A helical minibinder against a Brachybacterium DUF86 protein

The starting design is a 94-residue minibinder that lays its second helix across a largely helical face of a DUF86 domain-containing protein from Brachybacterium, with its first helix alongside. All structures and outcomes here are computed, with each effect read from how a modelled interface scores, and none is measured.

Target: MTDDRPSLDELRSALDEIIAQVDYIRAHGGGAFCAPDVKSQVLQSAACHLIIQFQAVLEDLPAGFPATNADLPFVAVRGMRNRLAHGYGDVDSVLLWNTLDEDLPIFIAELKRRLG

Starting binder: NEEKKKKRLKAEKELKKFLQEYRKLLRKKFTGKKAKVILATAGLFLTQAYLRIKPGDSADVIEKIKKQVEKDLDKFEEWAKKMLAAGKKGDDDD

The predicted pose of the binder on its target:
Amino acid sequence: MTDDRPSLDELRSALDEIIAQVDYIRAHGGGAFCAPDVKSQVLQSAACHLIIQFQAVLEDLPAGFPATNADLPFVAVRGMRNRLAHGYGDVDSVLLWNTLDEDLPIFIAELKRRLG
Amino acid sequence: NEEKKKKRLKAEKELKKFLQEYRKLLRKKFTGKKAKVILATAGLFLTQAYLRIKPGDSADVIEKIKKQVEKDLDKFEEWAKKMLAAGKKGDDDD
Repeated sequence: MTDDRPSLDELRSALDEIIAQVDYIRAHGGGAFCAPDVKSQVLQSAACHLIIQFQAVLEDLPAGFPATNADLPFVAVRGMRNRLAHGYGDVDSVLLWNTLDEDLPIFIAELKRRLG
Repeated sequence: NEEKKKKRLKAEKELKKFLQEYRKLLRKKFTGKKAKVILATAGLFLTQAYLRIKPGDSADVIEKIKKQVEKDLDKFEEWAKKMLAAGKKGDDDD
């Protein structure tokens, strides 16, 4: 019941940890990420976990921040977390790759900029 | 039955193709530094839209999802054009 919300610096550090892991996955390339083998399954599972972890960080943002930054895709990320947390196996690998390779890095960078 | 399964697979493939092709069109329409955030926002919406499909959804349900996505994207493009026009006279990024 005390304040358990992380500081802005702790939020930035959590985002940096997520980006470091996203960058590690990206370094393998889209081909390896989307291949029909066990290595790609591990990378895709890690990518799903990072999206879930990212949503947890978004839930720790200062009260009102999502409402005052409604142009950012908070609802879409929450929707993705909800589907991924159920463990459905038929996530399209190309769409998941685009999320990690393009969309998340840009969103996280803009989020960090707006946090000041 | 086999006819329902075939119709579902076709609807799912059509939605996926639509989403991938639409992302390419957006990259042509929205360029520049401020477009990066707009395009990332669109990409997350498109990925989330595909994830709405549940196991067992019929072709009709998938088609309804596609039509709702089309409406959402029309509104998104109107918003994006306004955001770029309003910010065109703004400062460079920091």

From the binder's second helix, Leu44, Thr47 and Leu51 meet a mostly nonpolar stretch of the target that includes Pro73, Met80, Val91, Leu95 and Phe107. From the first, Lys16, Arg23 and Arg27 pair with the target's Asp92, Glu102 and Asp103. Each variant makes swaps in the binder and is compared with the reference, the best design so far.

With Q48D and R52M, computed binding is essentially unchanged. Gln48 lies against the target's Ala76, Gly79 and Met80. The shorter aspartate gives up Ala76 but hydrogen-bonds to the Met80 backbone and forms a salt bridge with the target's Arg83, which Met52 also leans on. Binder Leu51 loses its backbone hydrogen bond to Arg83, so gains and losses may cancel. The start remains the reference.

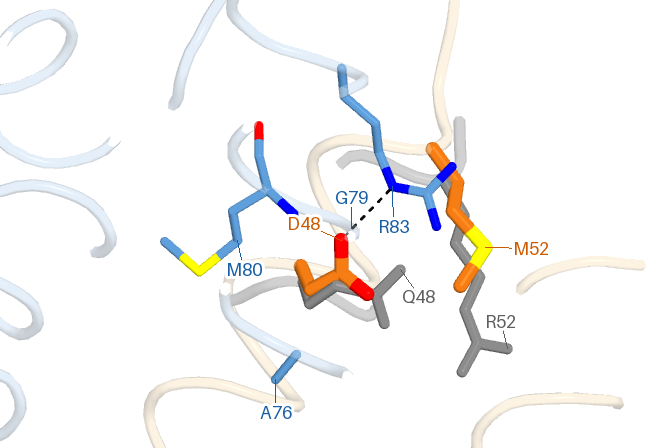
Q48D and R52M by target Ala76, Gly79, Met80 and Arg83, with old side chains gray, new ones orange and target residues blue. Here and below, any dashes link polar atoms that lie close in one sampled model; the description keeps to bonds found in a majority of the models.

The variant with V37P, Q48D and E63K scores below the reference. Asp48 makes the same polar contacts, and position 63 is away from the target. Val37 rests on the target's Glu110, which proline only grazes, and proline may also disturb the second helix. Binder Arg52 now crowds the target's Arg83, another possible cost.

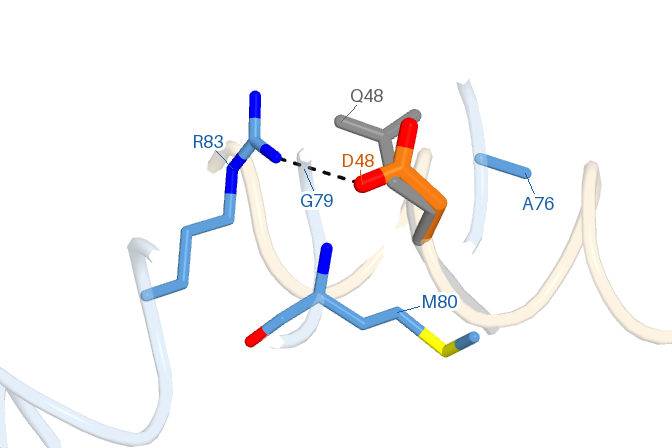
Q48D with target Ala76, Gly79, Met80 and Arg83.

G43Q, T47E and L51Q together send computed binding far down, and the binder can no longer be placed reliably. In the reference, Thr47 sits on the target's Met80 and Leu95 and hydrogen-bonds to Thr99, while Leu51 covers Met80, Arg83 and Val91. Charged and polar replacements probably suit this greasy surface poorly, and Gln43 adds bulk near the target's Asp103.

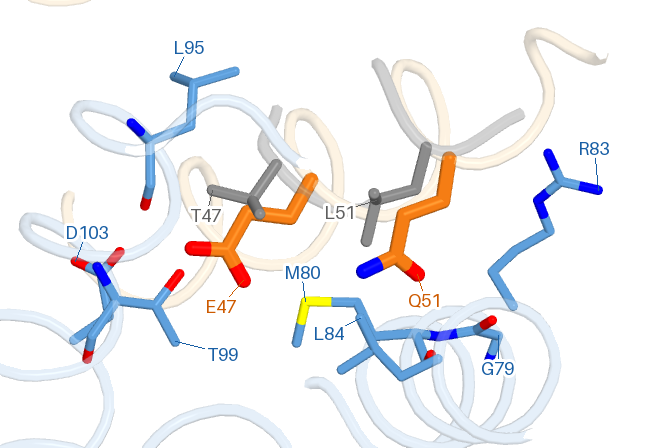
L51Q and T47E overlaid on the reference pose, near target Met80, Arg83, Leu95 and Thr99.

Combining T41S, Q48E, A49F and K54M is predicted to destabilize the complex severely. No dependable pose emerges, so the cause is unclear. Serine trims the side chain resting on the target's Pro73, glutamate brings charge beside Gly79 and Met80, and phenylalanine adds bulk where Ala49 makes no contact. Removing the positive Lys54 from near the target's Arg83 does not rescue the set.

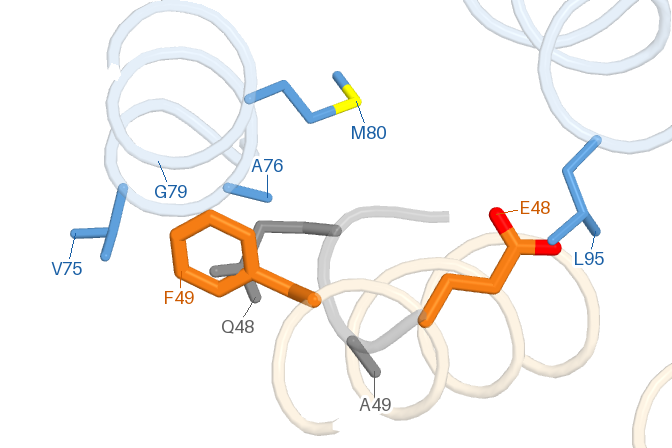
Q48E and A49F overlaid on the reference pose, near target Ala76, Gly79 and Met80.

L51D with P55V scores far below the reference, again with an uncertain placement. Aspartate might seem a partner for the target's Arg83, but it cannot supply leucine's nonpolar cover of Met80 and Val91. The binder's loop also loses the proline that lies against the target's Tyr88.

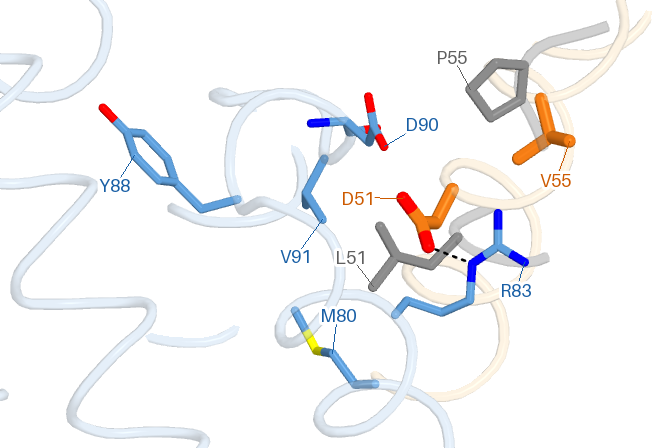
L51D and P55V among target Met80, Arg83, Tyr88 and Val91.

For Q20L, L44F and R52M, computed binding goes up. Phe44 keeps leucine's contacts with the target's Pro73, Met80, Asp103 and Phe107 and reaches further, to Val77, Thr99 and Leu104, apparently filling the pocket better. Where Gln20 only brushes the target's Val94, Leu20 settles on Val94 and Leu95. Binder Leu19 and Thr47 gain contacts with Leu95 too, and Met52 rests on Arg83. The credit cannot be divided, and all three swaps enter the new reference.

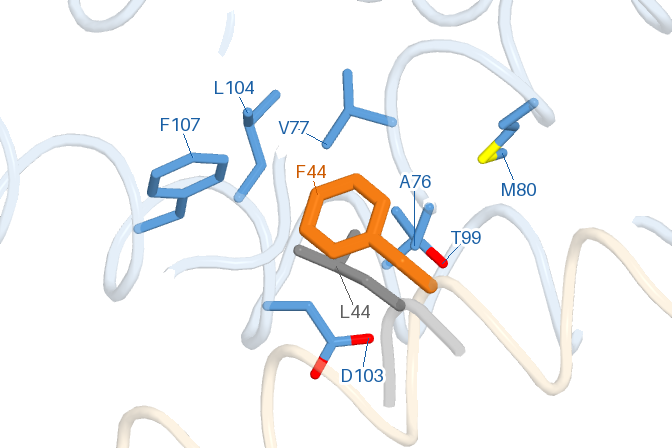
L44F among target Val77, Met80, Thr99, Leu104 and Phe107.

The pair K16M and F44M takes computed binding sharply down. Met16 touches the target's Asp92 and Leu95 but cannot form lysine's salt bridge with Asp92. Met44 stays in the pocket yet loses the target's Val77 and Thr99. Both the missing charge pair and the slimmer side chain could contribute.

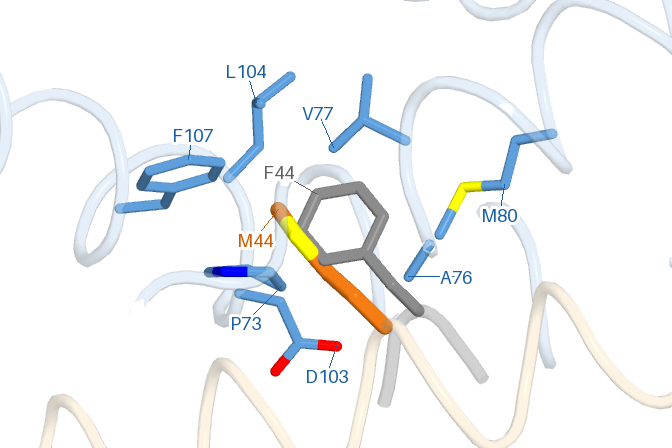
F44M beside target Pro73, Val77, Met80 and Phe107.

A variant carrying R23K, F44A, F45Y and L46S scores far below the reference. Ala44 reaches only the target's Pro73, and the emptied pocket is the likeliest cause. Lys23 keeps arginine's salt bridges but leaves the target's Asn98, Ser46 makes no lasting contact, and binder Leu19 and Thr47 come away from Leu95. Tyr45 gains a hold on Pro73 and Ala76, evidently too little to compensate.

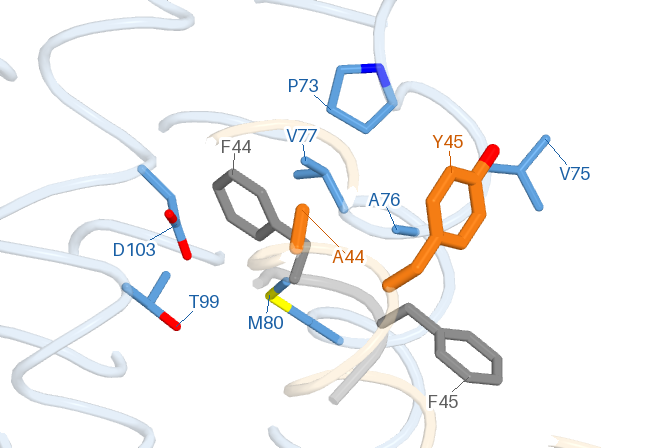
F44A and F45Y near target Pro73, Ala76, Val77 and Met80.

R27Y, Q48Y, L51A and M83V are predicted to destabilize the complex greatly. Ala51 still touches the target's Arg83 but falls short of Leu84 and Val91. Tyr48 lacks the hydrogen bond that Gln48 now makes to the target's Met80 backbone, and Tyr27 replaces salt bridges to Glu102 and Asp103 with a hydrogen bond to Glu102. Binder Val83 loses only a glancing contact. The damage may be spread across several sites.

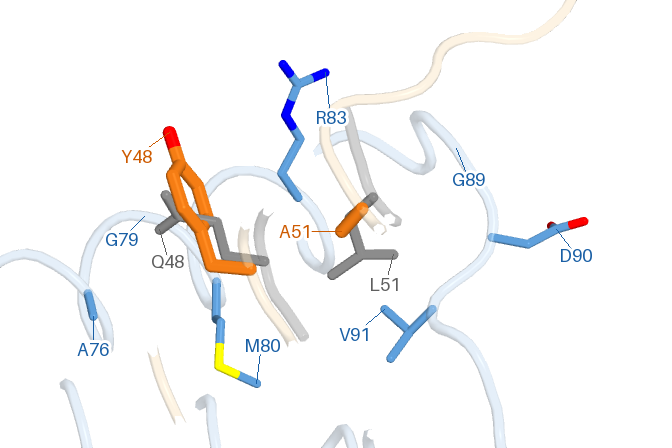
L51A and Q48Y by target Gly79, Met80, Arg83 and Val91.

Computed binding goes down with K13E, L20Q, Q48Y and M52R. Position 13 does not engage the target. Restoring Gln20 and Arg52 loosens the contacts with the target's Val94, Leu95 and Arg83, and Tyr48 again misses the Met80 hydrogen bond. Binder Thr47 loses its hydrogen bonds to Leu95 and Thr99, suggesting that the central helix sits less well.

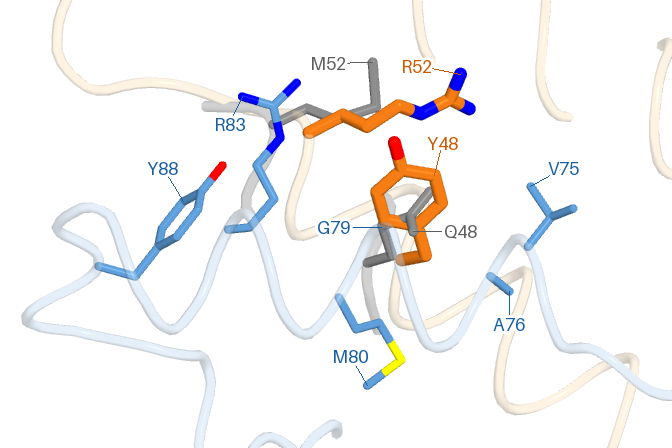
Q48Y and M52R near target Gly79, Met80 and Arg83.

L19M with F44W scores far below the reference, and the model finds no convincing way to dock it. Tryptophan may be too large for the pocket that phenylalanine fills, though the change to Leu19, which rests on the target's Leu95, could share the blame.

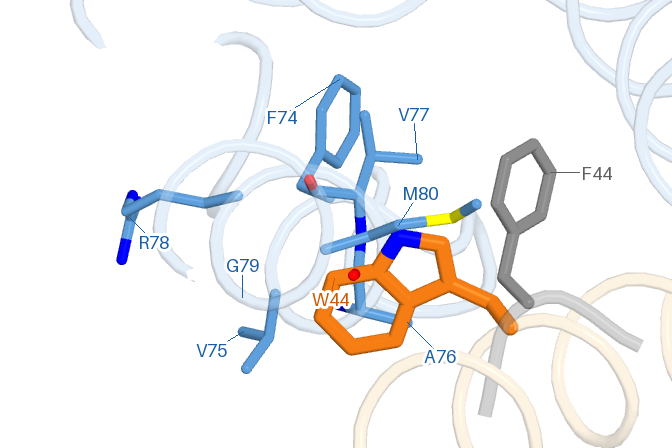
F44W overlaid on the reference pose, near target Ala76, Val77 and Met80.

With K16M, A40D and G43Q, computed binding drops steeply and the pose is unresolved. Ala40 and Gly43 both lie near the target's Asp103, so aspartate would bring like charges together and glutamine could crowd a close approach. Met16 also forfeits the salt bridge to the target's Asp92.

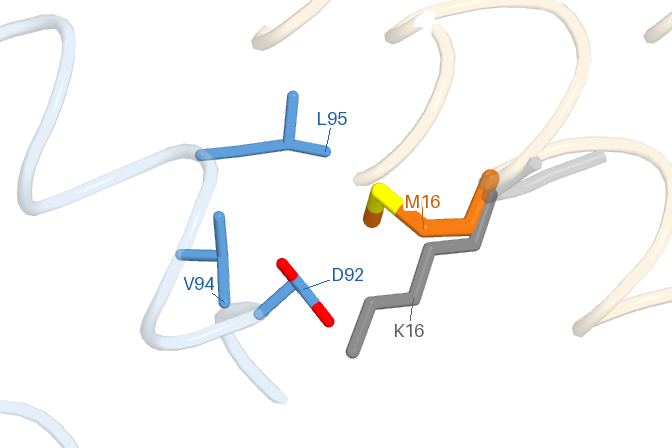
K16M overlaid on the reference pose, by target Asp92, Val94 and Leu95.

The set L20Q, T41S and F44L is predicted to destabilize the complex. Leu44 withdraws from the target's Val77, Thr99 and Leu104, and Gln20 largely lets go of Val94 and Leu95, while Ser41 keeps threonine's contact with Pro73. Undoing that nonpolar packing plausibly explains the decline.

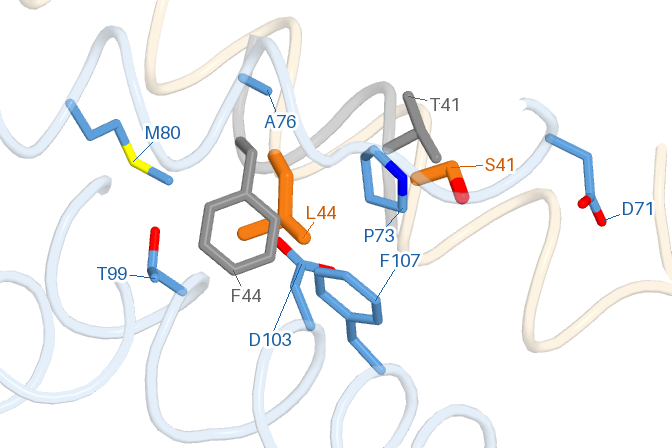
F44L and T41S with target Pro73, Met80, Thr99 and Phe107.

L20Q, T41S and Q48D also score below the reference. Phe44 is retained, Ser41 hydrogen-bonds to the backbone of the target's Asp71, and Asp48 pairs with Arg83. Gln20, however, only skims the target's Val94 and Leu95. Its recurrence in lower-scoring variants suggests that leucine matters here, although L20Q is never made alone.

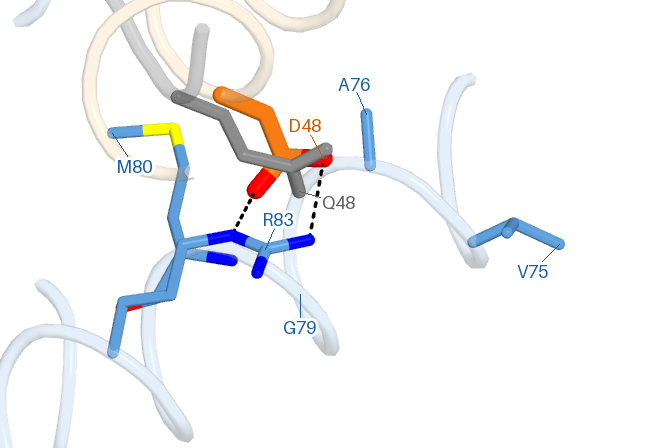
Q48D next to target Gly79, Met80 and Arg83.

K16E, L19Q and V37E drive computed binding far down, leaving no trustworthy pose. Glu16 would face the target's Asp92 and Glu37 its Glu110, so charge repulsion is a likely reason. Gln19 also puts a polar group where leucine meets the target's Leu95.

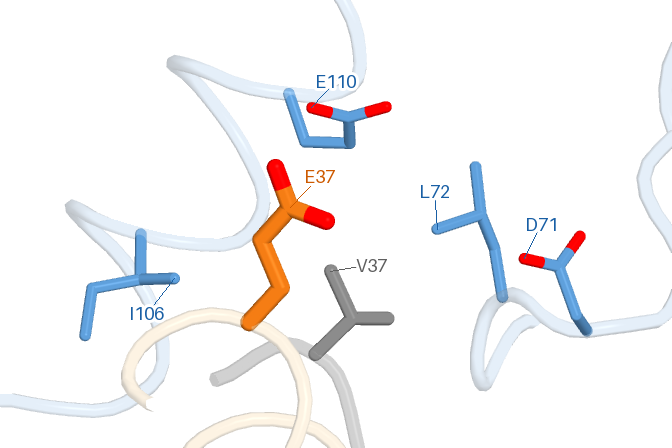
V37E near target Ile106 and Glu110.

L46M with Q48D is predicted to stabilize the complex. Asp48 keeps the hydrogen bond to the target's Met80 backbone, touches Ala76 and adds the Arg83 salt bridge. Binder Thr41 gains a hydrogen bond to the Asp71 backbone, and Lys16 reaches Val94. Met46 has no lasting target contact, though an indirect effect is possible. Given its mixed results earlier, Asp48 seems to depend on the surrounding sequence. Both swaps carry forward.

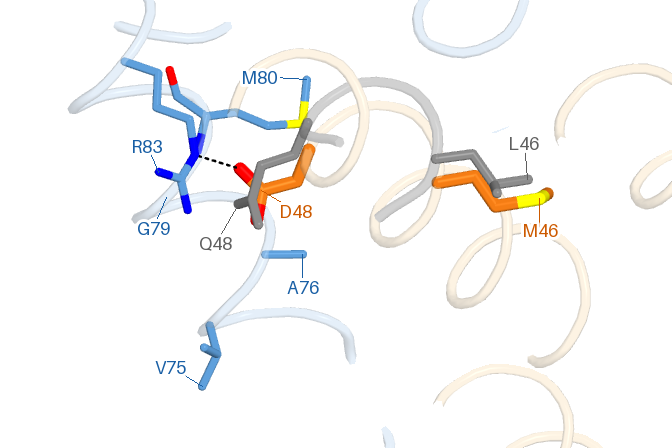
Q48D and L46M near target Ala76, Gly79, Met80 and Arg83.

The variant with E12K, Y22R, R27K and F30L scores above this updated reference. Glu12 sits close to the target's Asp90, and lysine turns that repulsion into a salt bridge, the most evident gain. Lys27 preserves arginine's pairing with the target's Glu102. Positions 22 and 30 stay off the target, so contacts say nothing about their share. All four swaps are kept.

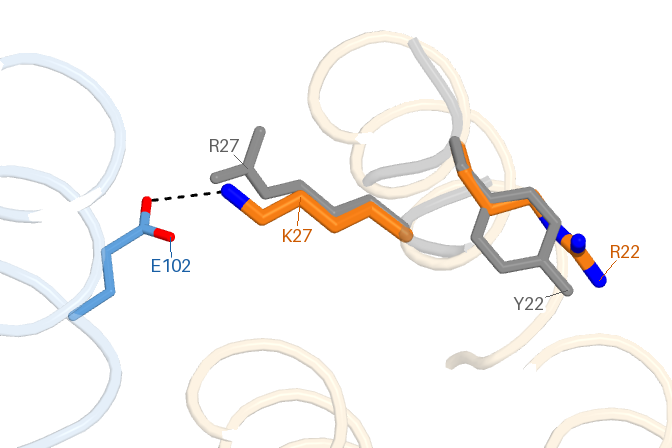
R27K and Y22R with target Glu102.

F44Q, D48K and I53T bring computed binding far down. Gln44 loses the target's Val77, Thr99, Leu104 and Phe107 and puts an amide in a mainly nonpolar pocket. Lys48 drops the hydrogen bond to the target's Met80 backbone and brings positive charge toward Arg83. Thr53 merely brushes Gly89 and Asp90 in the target's loop. The reference stands.

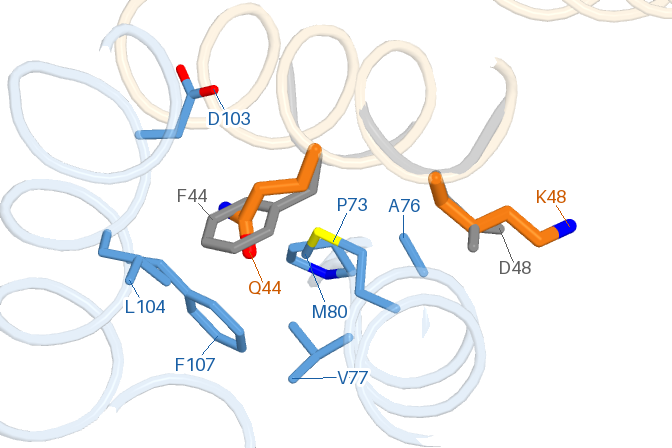
F44Q and D48K among target Val77, Met80, Leu104 and Phe107.

The best design therefore carries E12K, Q20L, Y22R, R27K, F30L, L44F, L46M, Q48D and R52M. It scores far above the start, and its interface is predicted with confidence.

Final binder: NEEKKKKRLKAKKELKKFLLERRKLLKKKLTGKKAKVILATAGFFMTDAYLMIKPGDSADVIEKIKKQVEKDLDKFEEWAKKMLAAGKKGDDDD

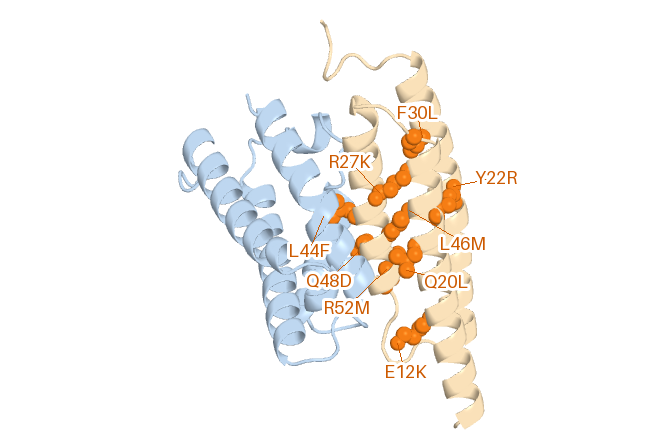
The final complex, with the target pale blue, the binder pale orange and side chains that differ from the start as orange spheres.

Since swaps always come in groups, the preferences at single positions are inferences. The predictions favor a nonpolar center built on binder position 44, where phenylalanine fits the pocket lined by the target's Pro73, Val77, Leu104 and Phe107. Variants with smaller, polar or larger side chains there all score lower. Binder Leu51 should cover the target's Met80, Leu84 and Val91, and Leu19 and Leu20 the patch at Val94 and Leu95. Binder Thr47 combines nonpolar contact with hydrogen bonds to Leu95 and Thr99. At position 48, aspartate can bond to the target's Met80 backbone, although its salt bridge to Arg83 does not persist in the final model.

Around that center, the predictions favor positive side chains at binder positions 12, 16, 23 and 27, facing the target's Asp90, Asp92, Glu102 and Asp103, and small ones at 40 and 43. They argue against acidic residues opposite the target's carboxylates, proline at 37, tyrosine or lysine at 48, and polar or shortened replacements for the interface leucines.